Researcher: The target is a glutaredoxin domain-containing protein from Rhodobacterales, with this sequence: MIIYGLETCPLCQRAKKTLEDNGKSISFRDIRSNPLNDVELNELINEFGDRLVDRKSNDYRSLNVWLKNSEVDAQISSQPKVMARPIIRNKNNFYIGWDDEIKSQILSF

The starting design is a 69-residue minibinder: SLTPEGRFRVEKRKVLFRLIPIEEAGGSEEEFFEAHEKFKEIAKSNKSYEEKVKELNELVDEYFRKLNQ

Folding the sequences together gives this model.
Amino acid sequence: MIIYGLETCPLCQRAKKTLEDNGKSISFRDIRSNPLNDVELNELINEFGDRLVDRKSNDYRSLNVWLKNSEVDAQISSQPKVMARPIIRNKNNFYIGWDDEIKSQILSF
Amino acid sequence: SLTPEGRFRVEKRKVLFRLIPIEEAGGSEEEFFEAHEKFKEIAKSNKSYEEKVKELNELVDEYFRKLNQ
């Protein structure tokens, strides 16, 4: 099971701890230090589309004008920190964010 | 592996990123925004992905030719 996020993100840390405490083997991918490759990013864009970018974040608001007018692929490739986090992948099942509903869905498997 | 749409998305980004150095090469902000608008028009046209990638590369090549004049 893979978590995409930032090592410094409290929500990502919470997701990882909870899943490990429930017996899940977690591979954590810090997308700033280890950016997504083309295949990985494309899979996430196919799954989430525009939801993959956090337009409320300071990192998004700090993008220059032409990047804000670009597609999600260009935005994340230029600034990984604009990606919504955590993203959780188990095989072909994808989840965006972390809350009690997402926890329940993952742990019911 | 990537779908045809996924390959186009990746190729489109790669071509777009060829435009980014235009500011480093001495191009104006206005010239970049004009090229970016033409880029977006080609990208959403009804042509095949292969034809679009070809036209996007030609657009960028044309821009660098103009900067070298």
């Amino acid at each position: 099971m893979i978590i995409y996020g930032l090592e410094t993100c409290p929500l990502c840390q919470r997701a990882k701890k909870t899943l490990e405490d429930n017996g899940k083997s977690i591979s954590f991918r810090d997308i700033r230090s280890n950016p997504l490759n083309d295949v990985e990013l494309n899979e996430l864009i196919n799954e989430f589309g525009d939801r993959l970018v956090d337009r409320k974040s300071n990192d998004y608001r700090s993008l220059n004008v032409w990047l804000k007018n670009s597609e999600v692929d260009a935005q994340i490739s230029s600034q990984p920190k604009v990606m919504a986090r955590p993203i959780i992948r188990n095989k072909n099942n994808f989840y965006i964010g972390w809350d009690d509903e997402i926890k329940s869905q993952i742990l019911s498997f | 592996s990537l779908t045809p749409e996924g390959r186009f998305r990746v190729e489109k980004r790669k071509v777009l990123f060829r435009l980014i150095p235009i500011e480093e090469a001495g191009g104006s902000e206005e010239e970049f925004f004009e090229a970016h608008e033409k880029f977006k028009e080609i990208a959403k046209s009804n042509k095949s992905y292969e034809e679009k990638v070809k036209e996007l590369n030609e657009l960028v090549d044309e821009y660098f030719r103009k900067l070298n004049q």

Where do they meet?

Modeller: The site has a largely polar side, including the target's Asp38, Asn42, Asn46, Glu71 and Asp73, which faces binder Arg9, Lys12 and Arg13 on the first helix. Binder Phe17 lies against target Ala74 and Ser77, and side chains from the first two helices gather around target Trp66. All the structures and binding outcomes here are computed predictions, not measurements. Each design is compared with the reference, the best one so far.

Researcher: On the binder's second helix, His36 touches target Trp66. What does histidine 36 to phenylalanine do?

Modeller: Computed binding is about level, so the starting design remains the reference. Phe36 rests against target Asn69 instead, and binder Leu16 loses contact with Trp66. The ring seems to exchange one partner for another without a net benefit.

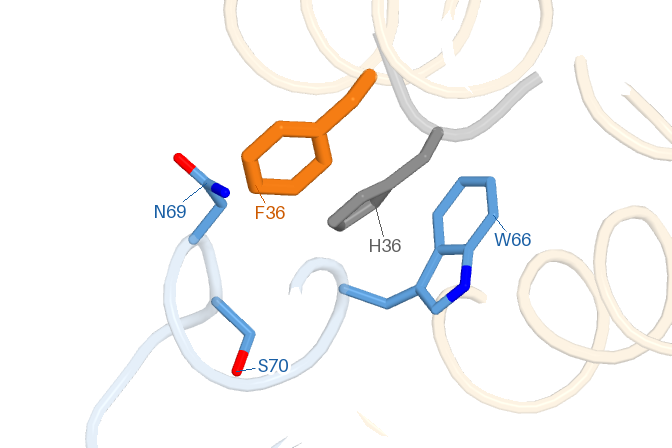
Histidine 36 to phenylalanine, with the old side chain in gray, the new one in orange, and target Trp66, Asn69 and Ser70 in blue. Throughout, dashed lines are the polar contacts of just the one model drawn; the description keeps to bonds found in a majority of the models.

Researcher: And threonine 3 to serine, in a binder loop with no lasting target contact?

Modeller: The predicted effect is neutral, and the change is not kept. Serine, another small hydroxyl-bearing residue, makes no lasting contact either.

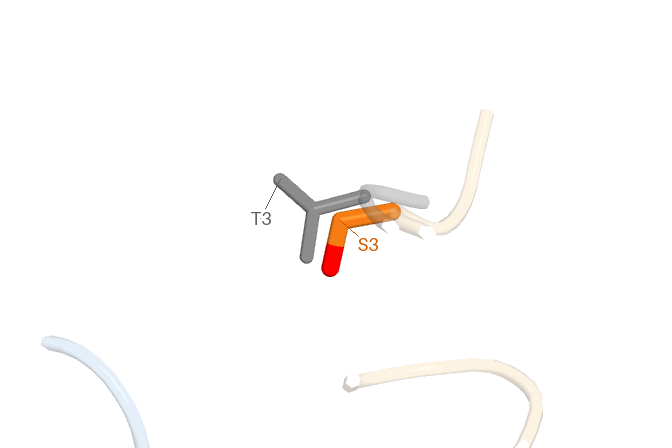
Threonine 3 to serine, with no target residue near enough to show.

Researcher: Binder Phe32, on the second helix, leans on target Trp66. What about phenylalanine 32 to tyrosine?

Modeller: Computed binding goes down sharply, and the binder can no longer be placed reliably. Tyrosine adds only a hydroxyl, which may be costly to bury in a nonpolar contact without a hydrogen-bond partner.

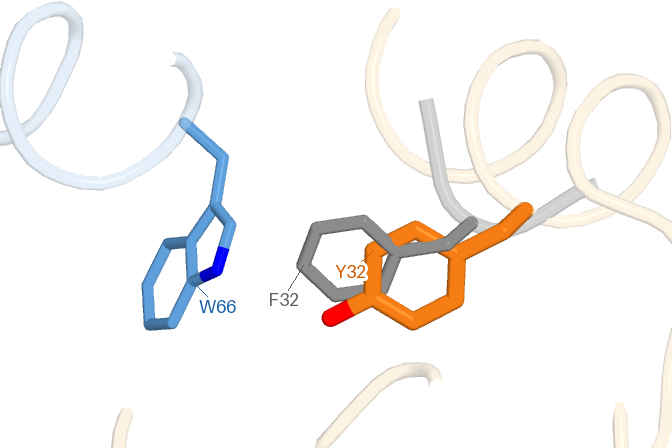
Phenylalanine 32 to tyrosine beside target Trp66, with the variant overlaid on the reference pose.

Researcher: Binder Leu2 touches target Val39 and Asn42, Phe17 touches Ala74 and Ser77, and Ile20 touches Trp66. What happens with leucine 2 to asparagine, phenylalanine 17 to histidine and isoleucine 20 to tyrosine together?

Modeller: That design is a far poorer predicted binder, with no dependable bound arrangement. Three hydrophobic contact residues become more polar at once, which plausibly weakens packing, but the loss cannot be assigned to any one of them.

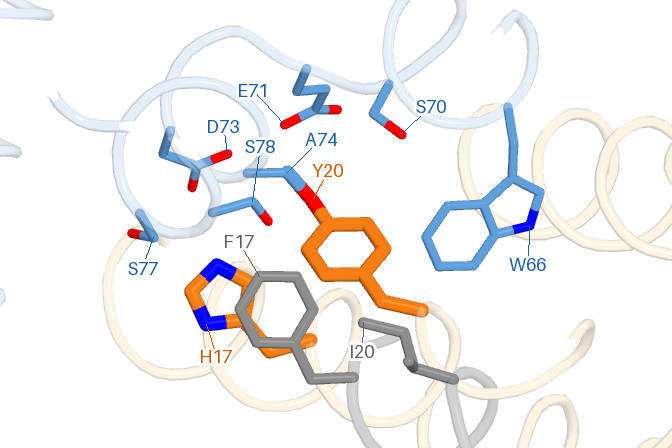
Phenylalanine 17 to histidine and isoleucine 20 to tyrosine, with target residues including Trp66, Ala74 and Ser77.

Researcher: Binder Lys12 forms a salt bridge with target Glu71. How does lysine 12 to tyrosine fare?

Modeller: It is expected to be a weaker binder. Tyr12 lies against Glu71 but cannot pair with its charge. Contacts appear elsewhere, from binder Leu2 to target Asp38, Arg9 to Asn42 and His36 to Asn69, yet they apparently do not make up for the salt bridge.

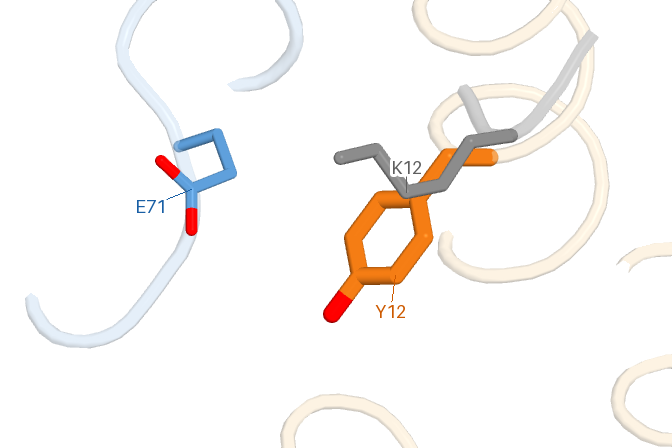
Lysine 12 to tyrosine next to target Glu71.

Researcher: Suppose the starting binder takes threonine 3 to serine, isoleucine 20 to leucine and histidine 36 to phenylalanine. Of the old residues, Ile20 and His36 touch target Trp66.

Modeller: The predicted effect is positive, and this becomes the reference, with all three changes carried forward. Leu20, on the first helix, reaches target Leu67 as well as Trp66, while Phe36 touches both Trp66 and Asn69. Leucine branches farther from the backbone than isoleucine, which may fit this hydrophobic patch better. The other two changes are neutral individually, but Leu20 has no design of its own, so the gain could depend on the combination.

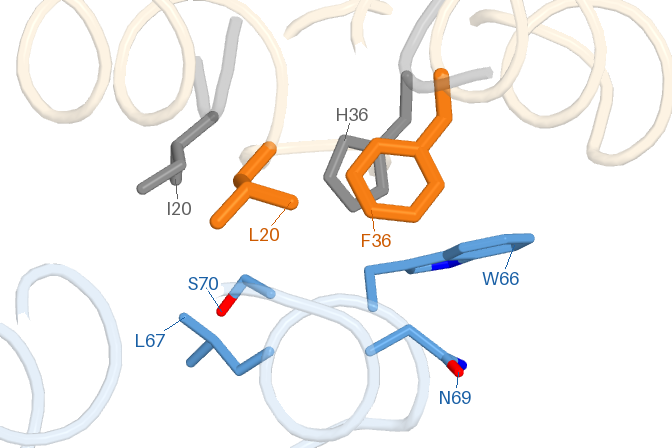
Histidine 36 to phenylalanine and isoleucine 20 to leucine, with target Trp66, Leu67, Asn69 and Ser70.

Researcher: From there, what about leucine 2 to alanine, arginine 13 to lysine and leucine 20 to glutamine?

Modeller: Binder Leu2 covers target Val39 and Asn42, and Leu20 covers Trp66 and Leu67. Arg13 forms salt bridges with target Asp38 and Asp73, hydrogen-bonds to Ser77 and touches Ala74. With all three replaced, computed binding falls steeply and no convincing complex emerges. Lysine keeps the charge but lacks arginine's broad hydrogen-bonding group, and the other changes remove hydrophobic surface. Any of these could contribute.

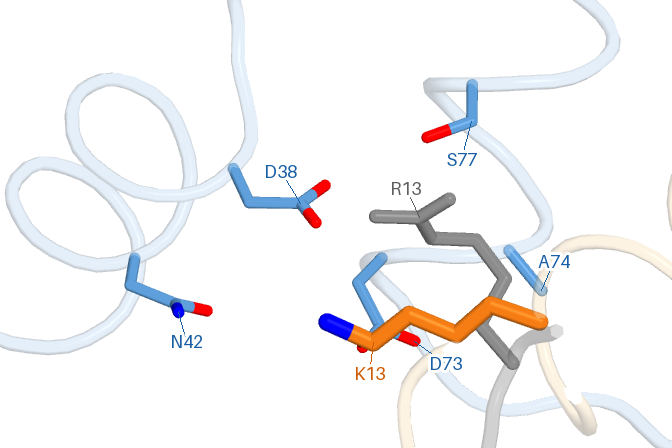
Arginine 13 to lysine among target Asp38, Asn42, Asp73, Ala74 and Ser77.

Researcher: Binder Ser28 sits in a loop without a regular target partner. Does serine 28 to glutamate matter?

Modeller: Predicted binding is essentially unchanged, and the reference stands. Glu28 finds no partner either, so its charge is probably too remote to count.

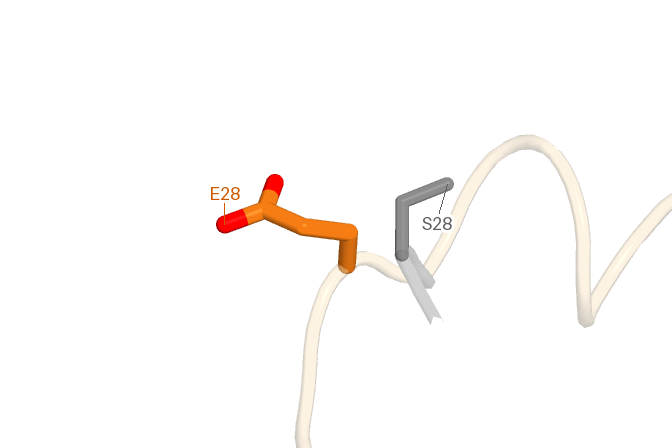
Serine 28 to glutamate, with no target residue in drawing range.

Researcher: Pro21, in the binder's first helix, also has no stable target contact. What comes of proline 21 to alanine?

Modeller: Computed binding goes up, and Ala21 joins the reference. It makes no stable contact either, so contacts do not explain the gain. Proline lacks the backbone hydrogen needed for a helical hydrogen bond, whereas alanine favors helices. The change may therefore steady the segment that presents binder Phe17 and Leu20.

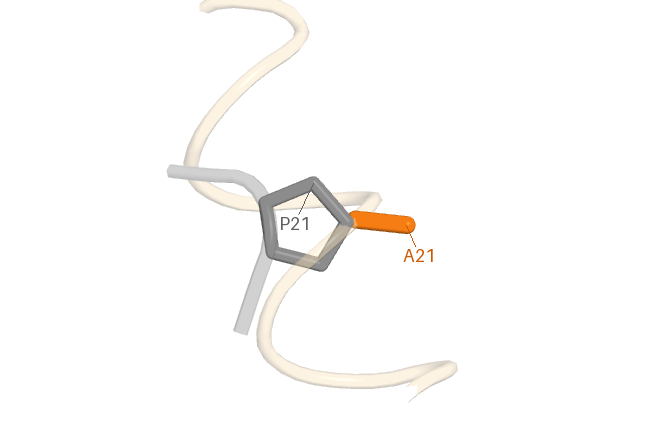
Proline 21 to alanine, with no target residue close enough to appear.

Researcher: Binder Phe17 now lies across target Ala74, Ser77 and Ser78. What is the effect of phenylalanine 17 to alanine?

Modeller: The predicted effect is strongly negative. Ala17 has no persistent contact with the target, although binder Arg9 gains some packing against target Asn42. The small target side chains here probably offer a shallow surface that a ring can cover and a methyl group cannot reach.

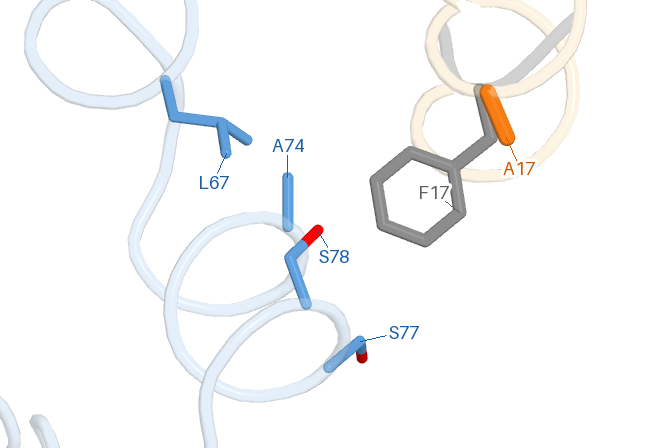
Phenylalanine 17 to alanine opposite target Leu67, Ala74, Ser77 and Ser78.

Researcher: Binder Phe32 still touches target Trp66. What does phenylalanine 32 to tyrosine do in the current reference?

Modeller: It gives a poorer predicted binder, though the drop is less severe than in the starting design. This time the complex holds, with Tyr32 against Trp66. The contacts do not account for the loss, but both results fit the idea that a hydroxyl is unwelcome here.

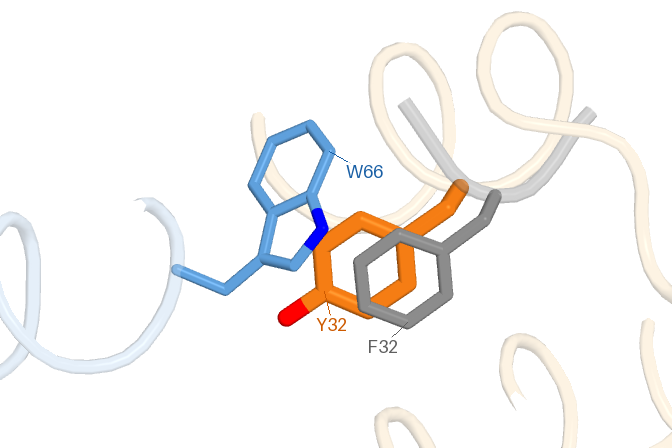
Phenylalanine 32 to tyrosine, shown with target Trp66.

Researcher: Binder Arg9 hydrogen-bonds to target Asn42 and Asn46 and rests against Ile45 and Asp73. How about arginine 9 to valine?

Modeller: That is expected to be a much weaker binder, and its position on the target becomes uncertain. Valine is short and has no side-chain donors, so it presumably cannot engage the two asparagines. It also suits a helix less well.

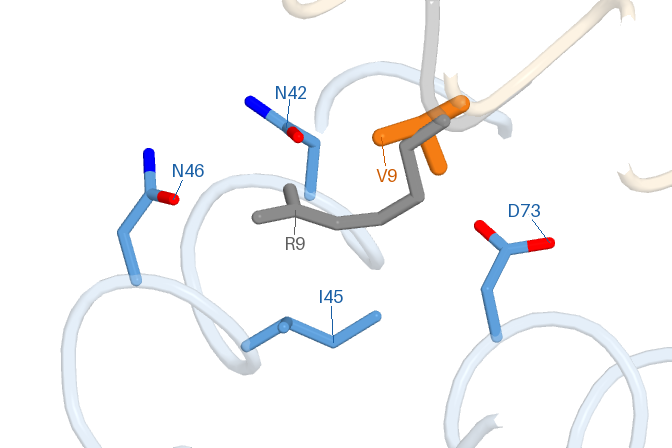
Arginine 9 to valine, with the variant overlaid on the reference pose near target Asn42, Ile45, Asn46 and Asp73.

Researcher: Consider serine 1 to asparagine, glutamate 23 to phenylalanine and glutamate 58 to lysine. Binder Ser1 grazes target Val39, Glu23 on the first helix grazes Trp66, and Glu58 on the binder's third helix has no regular contact.

Modeller: Computed binding stays about where it is, so none is kept. Asn1 and Lys58 behave like the residues they replace. Phe23 settles against target Trp66, as does binder Glu24, while Arg9 gains packing with target Asn42 and Leu16 with Glu71. However, binder Phe33 and Phe36 both let go of Trp66, and Phe36 also leaves Asn69. The gains and losses may cancel.

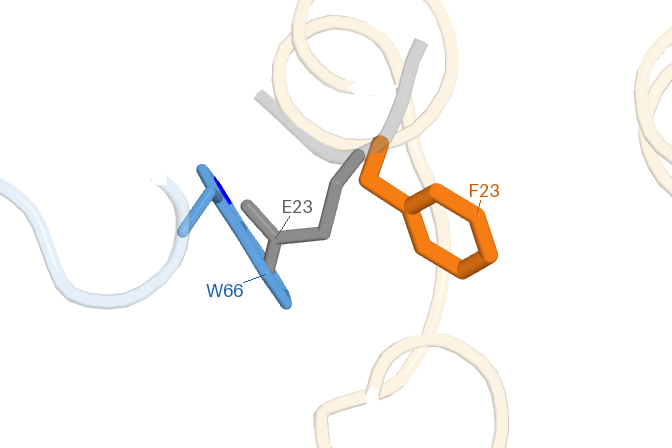
Glutamate 23 to phenylalanine near target Trp66, with the old binder overlaid on the new pose.

Researcher: What about arginine 13 to isoleucine by itself? That binder arginine links target Asp38, Asp73, Ala74 and Ser77.

Modeller: Predicted binding drops a long way. Ile13 still touches Asp73 and Ala74, but the salt bridges and the hydrogen bond to Ser77 are gone. Binder Lys12 picks up a salt bridge to Asp73, while Arg9 loses contact with it. Nonpolar packing seems a poor substitute for a positive group between two aspartates.

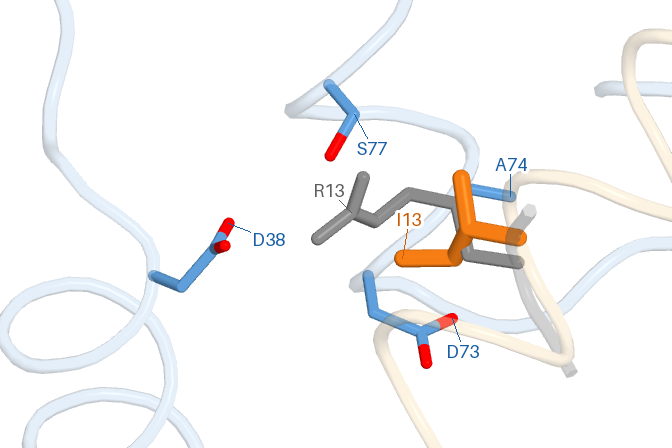
Arginine 13 to isoleucine with target Asp38, Asp73, Ala74 and Ser77.

Researcher: And phenylalanine 17 to tryptophan, where the binder's ring covers target Ala74, Ser77 and Ser78?

Modeller: The predicted effect is negative. Trp17 keeps Ala74 and Ser78 and reaches target Trp66, but gives up Ser77. Binder Leu16 also gains Trp66, whereas Arg13 loses target Ala74 and Leu20 loses Leu67. The larger ring probably disturbs its neighbors' fit, though it costs less than alanine does.

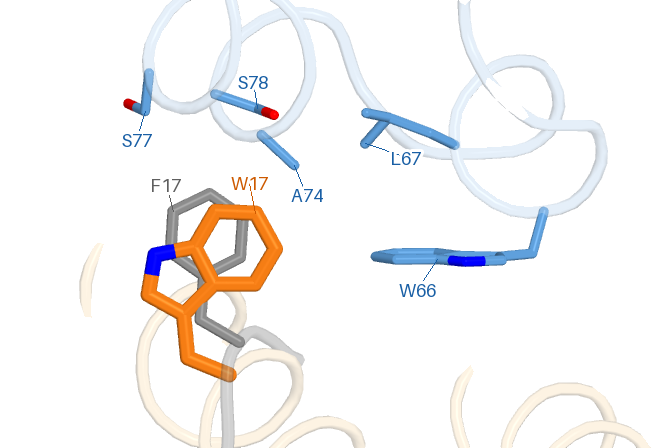
Phenylalanine 17 to tryptophan amid target Trp66, Leu67, Ala74, Ser77 and Ser78.

Researcher: How does arginine 9 to threonine fare, at the binder position that bonds to target Asn42 and Asn46?

Modeller: It is a much poorer predicted binder, without a trustworthy placement on the target. Threonine can hydrogen-bond but is as short as valine, which suggests that polarity is not enough without arginine's reach or charge.

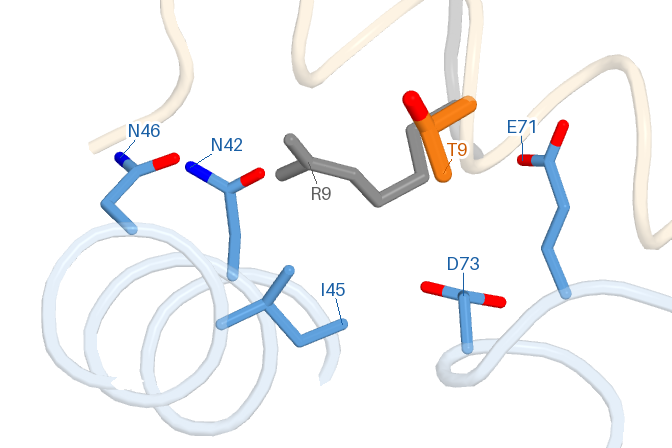
Arginine 9 to threonine, with the variant overlaid on the reference pose near target Asn42, Ile45, Asn46, Glu71 and Asp73.

Researcher: Binder Glu23 only brushes target Trp66. What does glutamate 23 to lysine do?

Modeller: This design is expected to be a stronger binder, and it becomes the reference. Lys23 lies against Trp66, and the other contacts to that ring survive, unlike in the design containing Phe23. Lysine's flexible hydrocarbon stretch and positive tip can both suit an aromatic face. Reversing the charge may also help near an acidic site, although no new salt bridge appears.

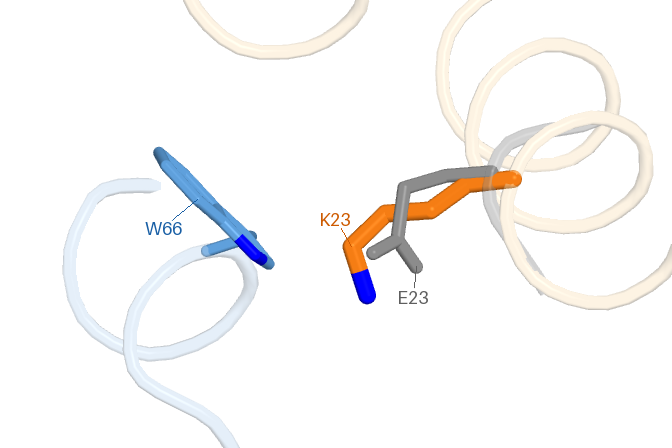
Glutamate 23 to lysine beside target Trp66.

Researcher: Binder Arg13 still pairs with target Asp38 and Asp73 and contacts Ala74 and Ser77. What about arginine 13 to threonine?

Modeller: Computed binding goes down heavily. Thr13 hydrogen-bonds to Asp73 and touches Ala74, and binder Arg9 adds packing with target Asn42, but position 13 no longer reaches Asp38 or Ser77. A short, neutral side chain apparently cannot replace that charged network.

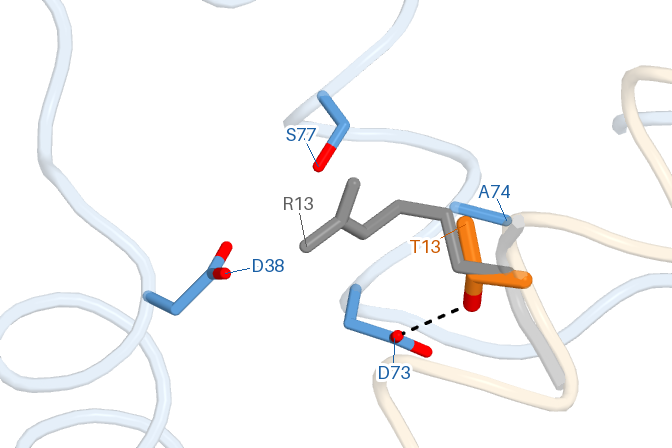
Arginine 13 to threonine facing target Asp38, Asp73, Ala74 and Ser77.

Researcher: And lysine 12 to alanine, at the binder's salt bridge to target Glu71?

Modeller: The predicted effect is large and negative. Ala12 makes no lasting contact, and the binder shifts, with Arg13 losing its packing against target Ser77 and Lys23 leaving Trp66. Together with the tyrosine result, this suggests that the charge pair matters and that a contact here helps position the helix.

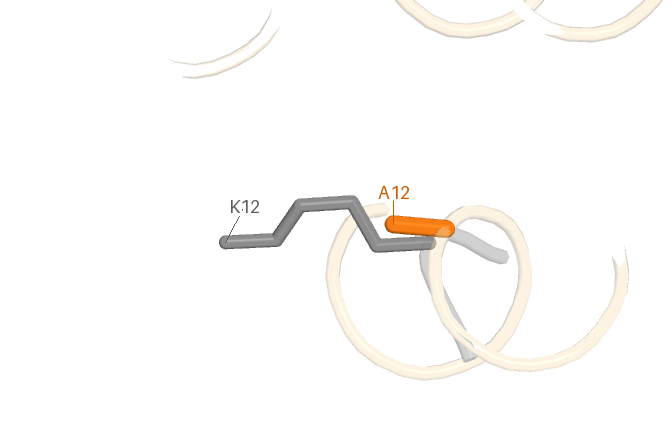
Lysine 12 to alanine, with the old binder overlaid on the new pose and no target residue near enough to draw.

Researcher: Which design comes out best overall?

Modeller: The one carrying threonine 3 to serine, isoleucine 20 to leucine, proline 21 to alanine, glutamate 23 to lysine and histidine 36 to phenylalanine. It is a far better predicted binder than the start, and its interface is modelled with confidence.

Its sequence is: SLSPEGRFRVEKRKVLFRLLAIKEAGGSEEEFFEAFEKFKEIAKSNKSYEEKVKELNELVDEYFRKLNQ

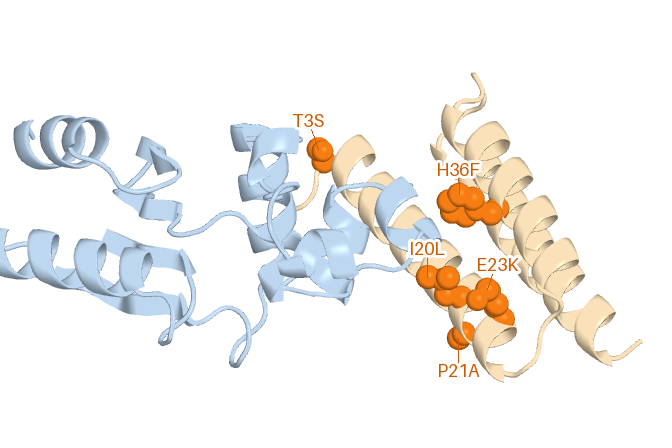
The whole final complex, with the target in pale blue, the binder in pale orange and side chains that differ from the start as orange spheres.

Researcher: So what does this target want from a binder?

Modeller: On the polar side, the predictions favor long, positive binder side chains: Arg9 for target Asn42 and Asn46, Lys12 for Glu71, and Arg13 for Asp38, Asp73 and Ser77. At binder position 17, they favor phenylalanine over both alanine and tryptophan to cover target Ala74, Ser77 and Ser78. Around target Trp66, they favor a hydrophobic cradle of binder Leu20, Phe32, Phe33 and Phe36, joined by Lys23, although not every member's share is isolated. Within the first helix, they prefer alanine to proline at 21, even without a target contact.

They argue against shortening or neutralizing binder residues 9, 12 and 13, adding a hydroxyl to Phe32, and introducing bulk that gains a contact at the expense of its neighbors' contacts.